Interviewer: We start from a 76-residue minibinder against bacterial riboflavin synthase.

The target sequence is: MFAGIIEESAKVVELTPVGDGAKLVLQSSLDHSETRIGDSIAVDGVCLTVIEKTDAKLTFDLAAETLRRSTLGALSAGSTVNLERSLVLGSRVHGHFVFGHVDTTAEIMNKSPEGNSIKLTLKLRDIEYIDSIVSKGSVSVSGVSLTVGEVFSDSFTVYIIPHTEEVTTLLSKQIGDNFNIEIDMLARYVMAQLSAGSVNLKASGMN

The starting binder is: SPARAELDRVLEPAYGFHRKGVSKKEKEEVMDLAHKMDDALWAFQAGVVTEEDIRKMGFPPSVLEQLVAIVRHLEE

Predicted starting complex, target first:
């Protein structure tokens, strides 16, 4: 479980094929003294398990499905990724709950100034997910919790404030590059329960 | 972990879920409920509410099952 608040833009040391999967090594400046083998860390919004660590490096196994469904298969030495450690009780982070289960990717179609922010227009690879993206809702973009602006037939907008620009990879990417997309899991769960008849919104009576 | 495995089991119906033809009003109602879930979970994360408090907030039973699975995962 993650907040979608990135702690570091970390450097890729290597991505090495292993069978139909891969081994990923990251250089990280975070304090890993309390990180254990088997802990979950979000890497560009993908929940990965730590298999090896040093003071400065983290190593992960990537499954074949992870390589197919996410941008992680395109990484090389010198690439940068968004890094977030799992939530710890008492942590005061404010985003939305990010699960680290990437649904699709999106391509950067436009990047333009808007006030003190940068507006990104993102086109979904799998356009069926557009119905799960709601204006003023939340979305995870390579592990960054963002508010959805406008929604079009195959694309949506998000706004990047200066702090997010400083600590994440979001504005270092070029038009044509891709981000990992995770739909808001809480909203999607509610919608799934409605379709199954397990929730009636008029009768739920939320206080 | 056992709590993560239970969370994944409870969340499975939502994994990869999408639906055509969702009305604007229905989307807004879904987002309103999701925001209340977020508020409850962040209050729990901050130590302001307990699992027992969340059980009293009037969430639909299937939604409450999700919230409890998340809360127990956060405790591990």
């Amino acid at each position: 479980m993650f907040a979608g608040i990135i702690e570091e833009s970390a450097k890729v040391v290597e991505l090495t094929p292993v069978g139909d999967g891969a081994k990923l090594v990251l250089q990280s400046s975070l304090d890993h003294s309390e990180t254990r083998i088997g802990d979950s860390i979000a890497v560009d919004g993908v929940c990965l398990t730590v298999i090896e660590k040093t003071d400065a490096k983290l190593t992960f196994d990537l499954a074949a499905e992870t390589l197919r469904r996410s941008t992680l298969g395109a990484l090389s030495a010198g690439s940068t990724v968004n890094l977030e450690r799992s939530l710890v009780l008492g942590s005061r982070v404010h985003g939305h709950f990010v699960f680290g289960h990437v649904d699709t990717t999106a391509e950067i179609m436009n990047k333009s100034p808007e006030g003190n922010s940068i507006k990104l227009t993102l086109k979904l690879r799998d356009i069926e997910y557009i119905d799960s993206i709601v204006s003023k809702g939340s979305v995870s973009v390579s592990g960054v919790s963002l508010t959805v602006g406008e929604v079009f037939s195959d694309s949506f907008t998000v706004y990047i404030i200066p702090h997010t620009e400083e600590v994440t990879t979001l504005l270092s990417k070029q038009i044509g590059d891709n981000f990992n997309i995770e739909i808001d899991m809480l909203a999607r769960y509610v919608m799934a329960q409605l379709s199954a008849g397990s929730v009636n919104l008029k009768a739920s009576g939320m206080n | 972990s056992p709590a993560r495995a239970e969370l994944d089991r409870v969340l499975e119906p939502a994994y990869g879920f999408h639906r055509k033809g969702v009305s604007k009003k229905e989307k807004e109602e879904v987002m309103d409920l999701a925001h209340k879930m977020d508020d409850a979970l962040w209050a729990f994360q901050a130590g302001v509410v307990t699992e027992e408090d969340i059980r009293k907030m009037g969430f639909p039973p299937s939604v409450l099952e999700q919230l409890v699975a998340i809360v127990r995962h956060l405790e591990e």

How does it sit?

Designer: All structures and binding effects here are predicted from modelled interfaces, not measured. The binder's helix 2 runs along the target, with Val30, Ala34 and Met37 against the target helix spanning Leu186 to Met191, and Trp42 among target loops. Helix 1, the loop after it and helix 4 add flanking contacts. The best design so far serves as the template for each mutation.

Interviewer: Is Gln45Val expected to increase affinity for the target?

Designer: Yes, a large increase is expected. On helix 2, glutamine touched target Leu89 and hydrogen-bonded to the Val88 backbone. Valine instead rests against target Ser91 and Phe97, keeping the backbone bond to Gly90, while binder Trp42 loses target Val93. A compact nonpolar side chain probably fits these loops better than a flexible amide. This becomes the template.

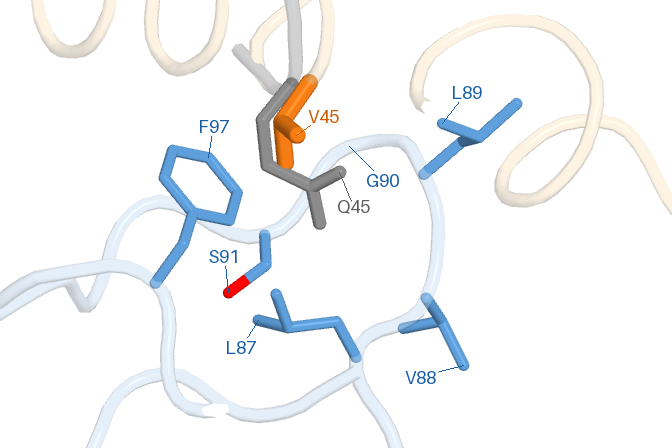
Gln45Val near target Leu89, Gly90, Ser91 and Phe97, with the old side chain gray, the new one orange and target residues blue. In every panel, a dashed line is a polar contact in that particular model; a bond that most other predictions lack is treated as absent in the text.

Interviewer: Which direction does affinity move with Arg19Gly + Ser62Lys?

Designer: Upward, in the prediction. Loop residue Arg19 only grazed the target; now the backbones of Gly19 and neighbouring His18 hydrogen-bond to target Ser132. On helix 4, Lys62 keeps contact with target Tyr189 and Gln193 but loses serine's hydrogen bond to the latter. Binder Glu26 gains target Leu194, and binder Tyr15 loses target His101. Glycine may let the loop settle, though neither mutation can be credited alone. Both carry forward.

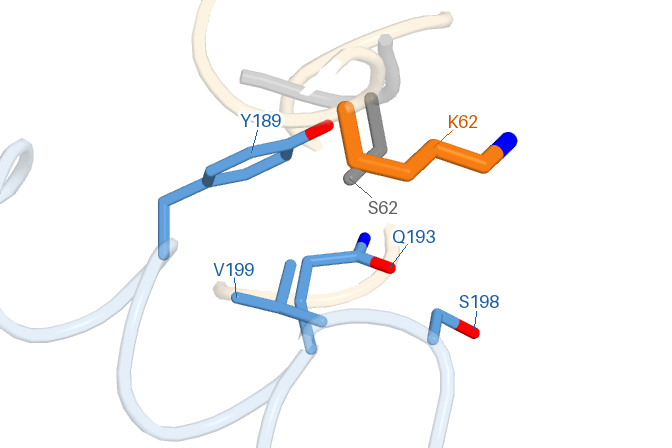
Ser62Lys beside target Tyr189 and Gln193.

Interviewer: Predict how Met31Val + His73Val shifts affinity.

Designer: Upward; affinity likely rises. Val31, on helix 2, keeps target Val134 and trades Ala187 for Gly137. Val73, on helix 4, meets target Met1 as histidine did. Binder Lys27 gains a salt bridge to target Asp131, and binder His35 bonds to the target Lys136 backbone, though some contacts go, including Gly19's new bond. Smaller side chains may let their neighbours approach, but the two effects cannot be separated. Both join the template.

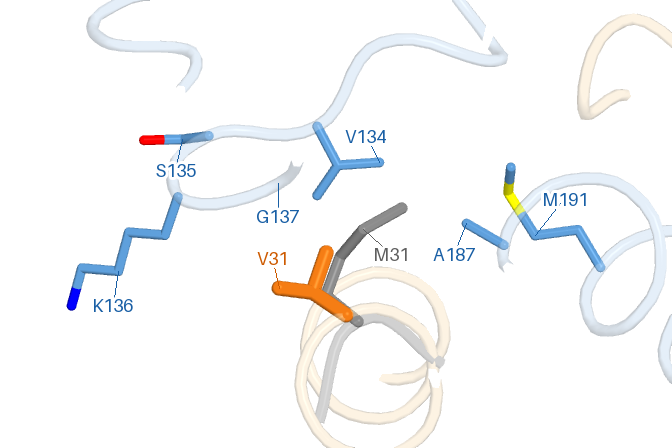
Met31Val near target Val134, Gly137 and Ala187.

Interviewer: Is Lys25Arg expected to increase affinity?

Designer: No; little change is expected. This helix 2 position stays positively charged, and neither side chain has a lasting contact with the target. The template keeps lysine.

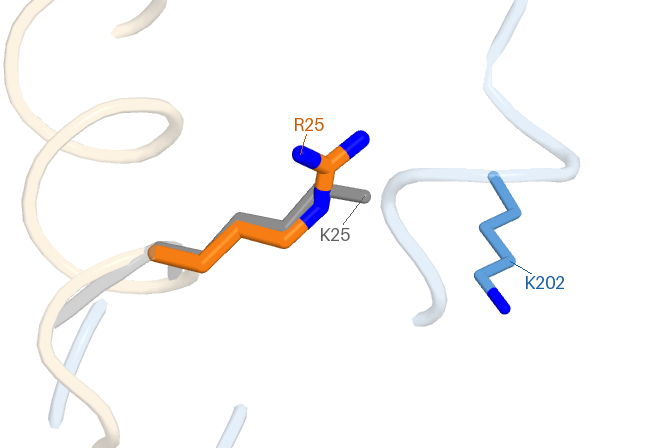
Lys25Arg with target Lys202.

Interviewer: Which way does affinity move with Trp42Tyr?

Designer: Hardly anywhere; predicted affinity stays put. Both rings lie against target Ala3, Leu87, His96 and Phe97, while the hydrogen bond moves from the backbone of target Gly95 to that of His96. Either aromatic with a hydrogen-bond donor seems to serve here. Tryptophan stays.

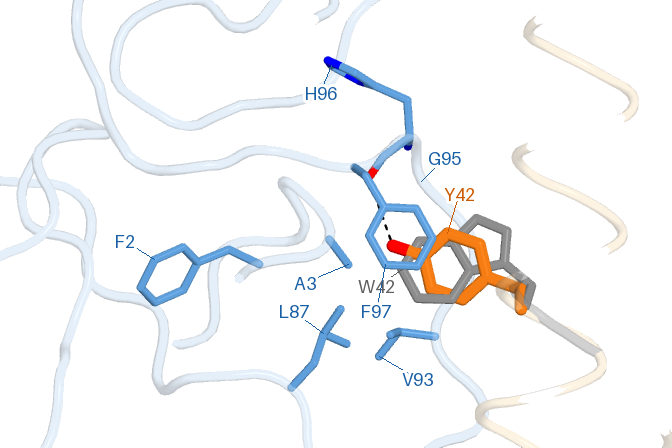
Trp42Tyr among target Ala3, Leu87, Gly95, His96 and Phe97.

Interviewer: What shift do you predict for Gln66Leu?

Designer: Upward; affinity likely rises. On helix 4, glutamine touched target Leu186 and Tyr189. Leucine keeps only Tyr189, and binder Leu41 also loses target Leu186, so the contacts alone don't explain the gain. Possibly a hydrocarbon is easier to bury against that ring than an amide, which must shed water. Leu66 enters the template.

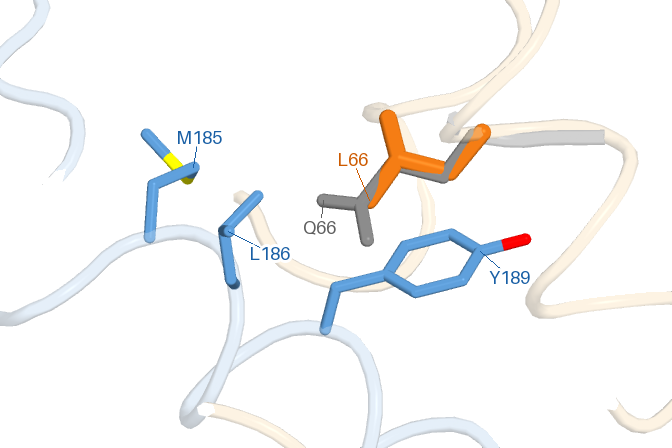
Gln66Leu near target Met185, Leu186 and Tyr189.

Interviewer: Should Ala14Phe + Leu74Phe increase affinity?

Designer: No; it is expected to stay about level. Phe74, on helix 4, adds target Leu87 and Leu89 to Met1 and Phe97. Phe14, on helix 1, reaches target Ala192 but loses alanine's packing and backbone hydrogen bond with target Arg188. Gains and losses may cancel, and neither mutation is kept.

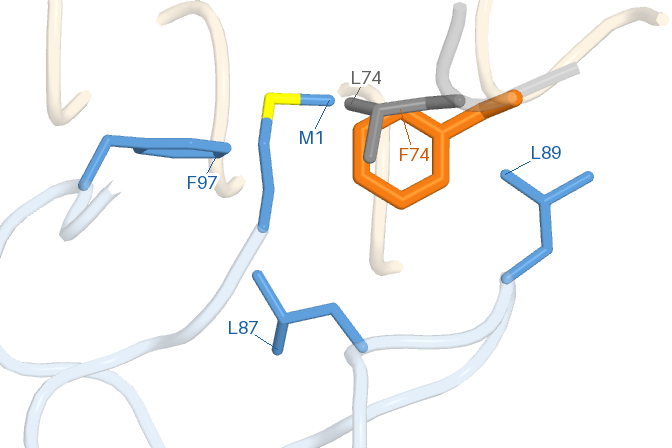
Leu74Phe among target Met1, Leu87, Leu89 and Phe97.

Interviewer: Where does affinity go with Phe17His + Leu33Ile?

Designer: Nowhere much, by prediction. In the binder's loop, histidine covers target Met191, Ala192 and Ser195 as phenylalanine did, and hydrogen-bonds to Arg188 and Ser195. Ile33, on helix 2, keeps leucine's contact with target Val190. The new bonds may only replace those made with water. The template stands.

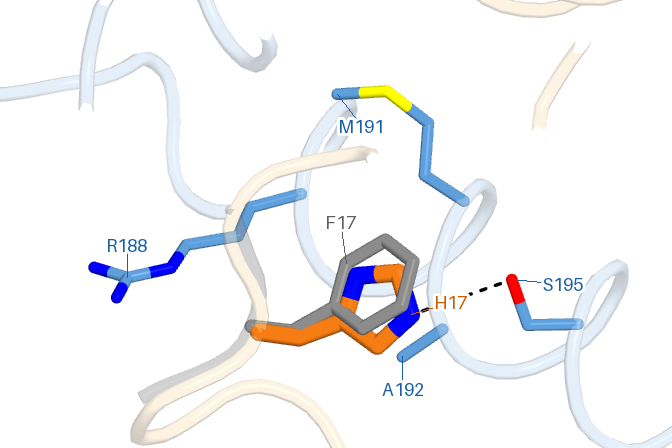
Phe17His beside target Arg188, Met191, Ala192 and Ser195.

Interviewer: Predict the direction for Phe59Trp.

Designer: Neither direction; affinity is likely about unchanged. This loop phenylalanine touched target Met206, whereas tryptophan finds no stable partner. That suggests the contact contributes little. Phe59 remains.

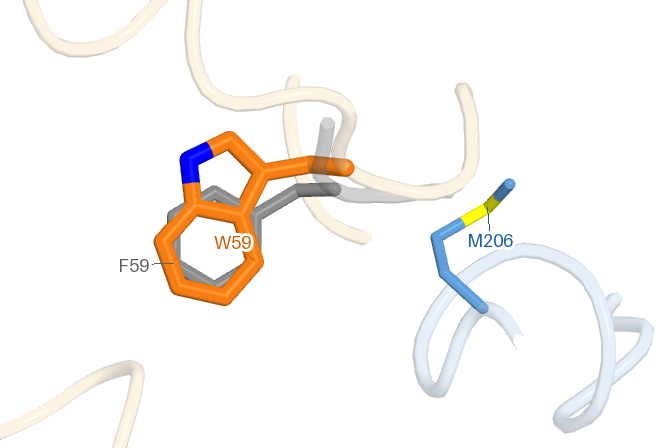
Phe59Trp with target Met206.

Interviewer: Is an increase expected from Phe17Leu + Asp38Leu?

Designer: No; no real change is expected. On helix 2, Leu38 removes a negative charge near target Asp184 and adds contacts with target Phe97 and Leu186. Leu17, however, leaves the target helix around Met191 for Glu128 and Tyr129, and binder His18 loses its bonds to target Ser132. One mutation could be offsetting the other. Neither carries forward.

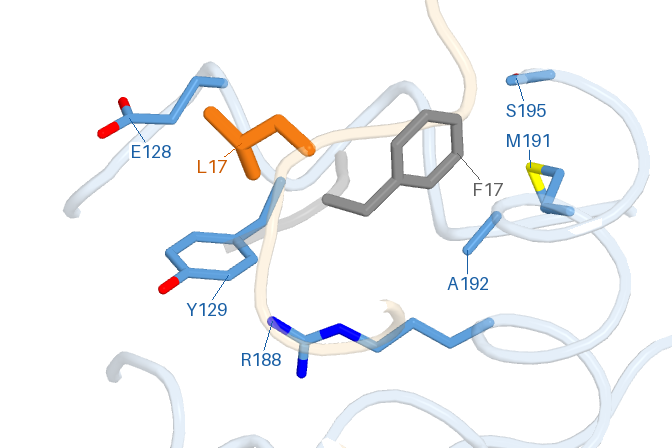
Phe17Leu with target Glu128, Tyr129, Arg188 and Met191.

Interviewer: Which direction does affinity take with His18Tyr + Val22Met?

Designer: Computed affinity stays roughly put. Tyr18 leaves target Glu128 and Tyr129 for Met191, Ala192 and Ser195, the very contacts binder Phe17 now loses. Met22, in the same loop, keeps target Met191 and adds Leu194. One ring seems mostly to replace another on the same patch. The template is unchanged.

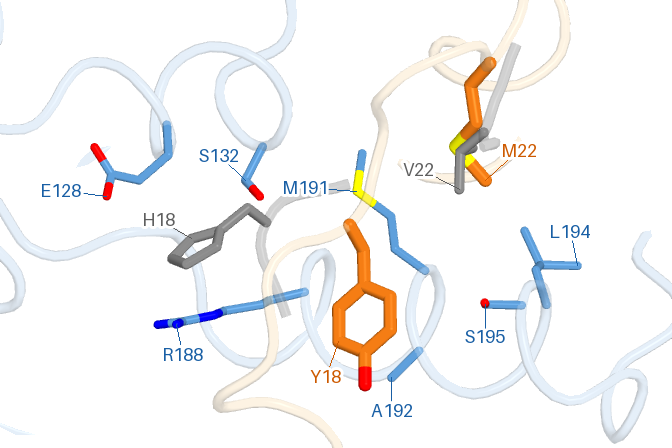
His18Tyr + Val22Met near target Ser132, Met191, Leu194 and Ser195.

Interviewer: How do you predict Val30Asp shifts affinity?

Designer: Neither way; affinity likely holds. Aspartate on helix 2 loses target Ala187, keeps Val190 and Met191, and hydrogen-bonds to Ser195. A charge beside nonpolar residues is usually costly, but that bond may compensate. Valine stays.

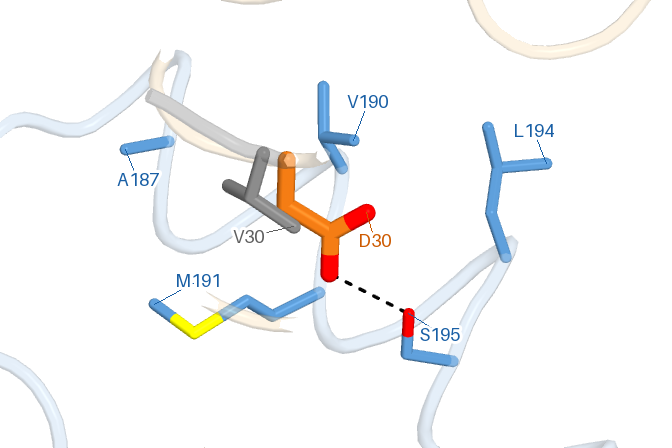
Val30Asp near target Ala187, Val190, Met191 and Ser195.

Interviewer: Is Asp38Asn expected to raise affinity?

Designer: No; about the same affinity is expected. Asparagine keeps the contact with target His96, removes the like charge near Asp184 and bonds to the Phe97 backbone. That looks favorable, so the contacts don't explain the flat result; perhaps the repulsion is mild. The template retains Asp38.

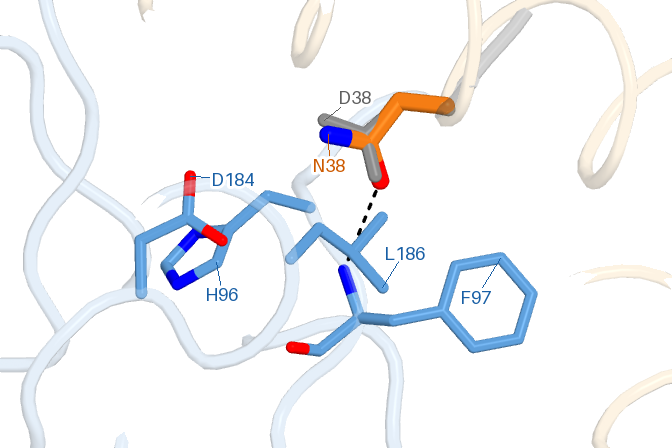
Asp38Asn beside target His96, Phe97 and Asp184.

Interviewer: Which way does Glu76Gln move affinity?

Designer: Nowhere appreciable, in the prediction. The binder's C-terminal residue makes no persistent target contact in either form, so its charge seems unimportant. Glutamate stays.

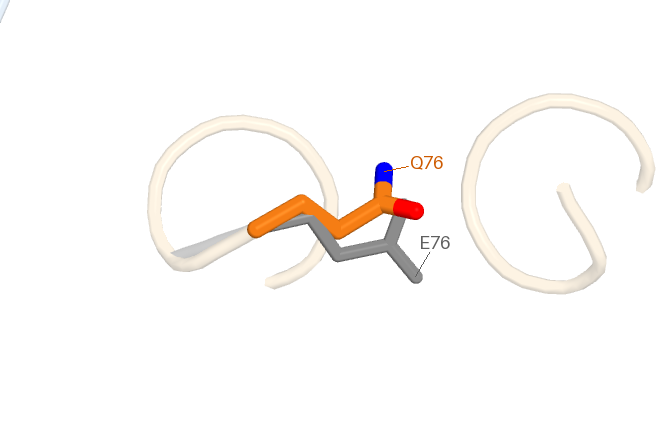
Glu76Gln, with no target residue close enough to draw.

Interviewer: Predict the shift with Lys36Ser.

Designer: Neither direction; affinity is likely much the same. Lysine reaches from helix 2 to lie against target Met206 and bond to its backbone, and serine loses both interactions. As with binder position 59, holding that end of the target appears dispensable. The mutation is not kept.

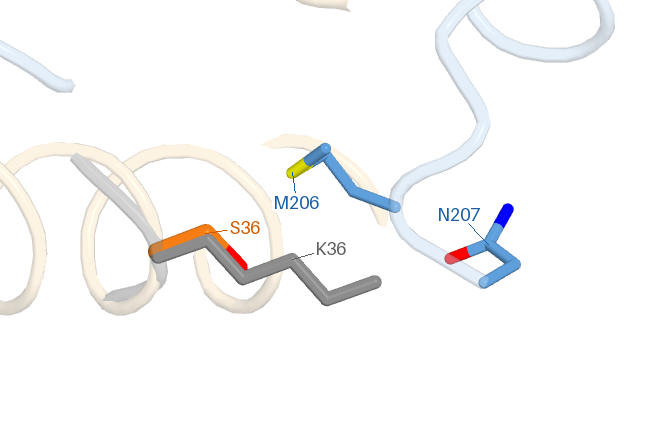
Lys36Ser with target Met206 and Asn207.

Interviewer: Should we expect higher affinity from His18Lys + Glu29Gln?

Designer: No; little change is expected. Lys18 preserves histidine's contacts with target Glu128 and Tyr129, along with the bonds to Ser132, which use the binder's backbone and so need not require a ring. Gln29, on helix 2, meets target Leu201 as glutamate did. The template stands.

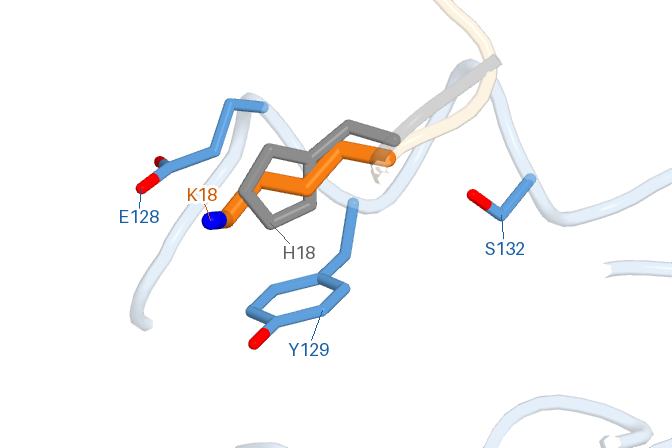
His18Lys beside target Glu128, Tyr129 and Ser132.

Interviewer: Which direction does affinity move with Ala34Thr + Leu66Val?

Designer: It is predicted to stay about where it is. Thr34, on helix 2, still touches target Ala187, and Val66 still touches target Tyr189, although binder Asp38 and Leu74 lose target His96 and Phe97, respectively. Valine keeps position 66 nonpolar, which may be enough. Neither mutation is kept.

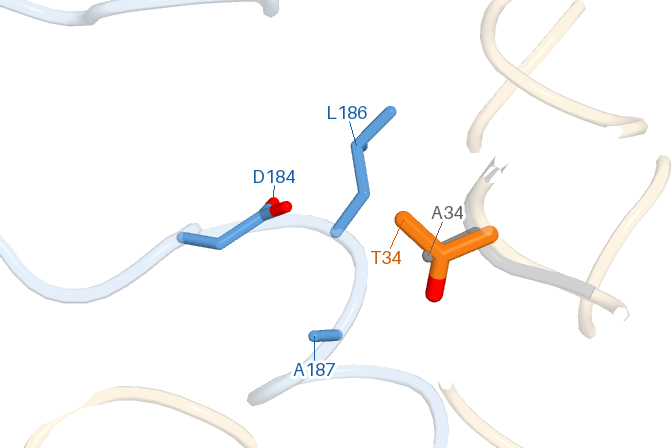
Ala34Thr near target Asp184, Leu186 and Ala187.

Interviewer: Which design is best overall?

Designer: The template carrying Arg19Gly + Met31Val + Gln45Val + Ser62Lys + Gln66Leu + His73Val. It is predicted to bind far better than the start, and its interface is modelled with confidence.

Its sequence is: SPARAELDRVLEPAYGFHGKGVSKKEKEEVVDLAHKMDDALWAFVAGVVTEEDIRKMGFPPKVLELLVAIVRVLEE

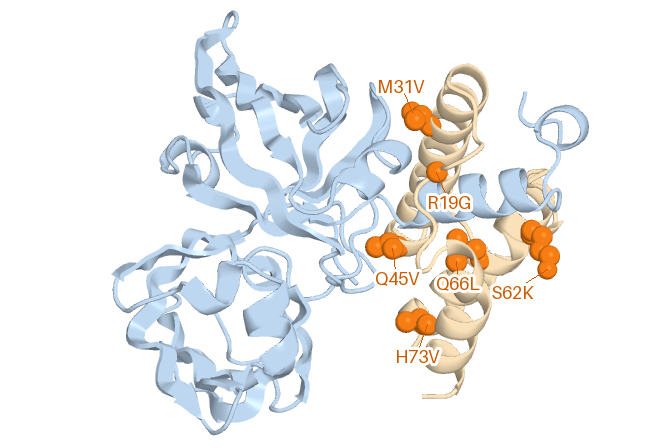
The whole final complex, with the target pale blue, the binder pale orange and side chains that differ from the start as orange spheres.

Interviewer: What does this target want from a binder?

Designer: The predictions favor a largely nonpolar face covering two target regions. Binder Leu11, Phe17, Val30, Ala34, Met37 and Leu66 line the target helix from Met185 to Ser195, while binder Leu41, Trp42, Val45 and Leu74 meet the target loops around Ser91 and Phe97. The clearest preferences are valine at binder position 45 and leucine at 66, each over glutamine. Position 42 accepts tryptophan or tyrosine. Valines at 31 and 73 are favored as a pair, as are Gly19 and Lys62, which come with backbone bonding to target Ser132.

The predictions argue against glutamine at 45 or 66, and against counting on extra bulk or hydrogen bonds alone. Larger rings at 14 and 74, neutralizing Asp38, and mutations at the fringe, at 25, 36, 59 and 76, all leave predicted affinity about the same.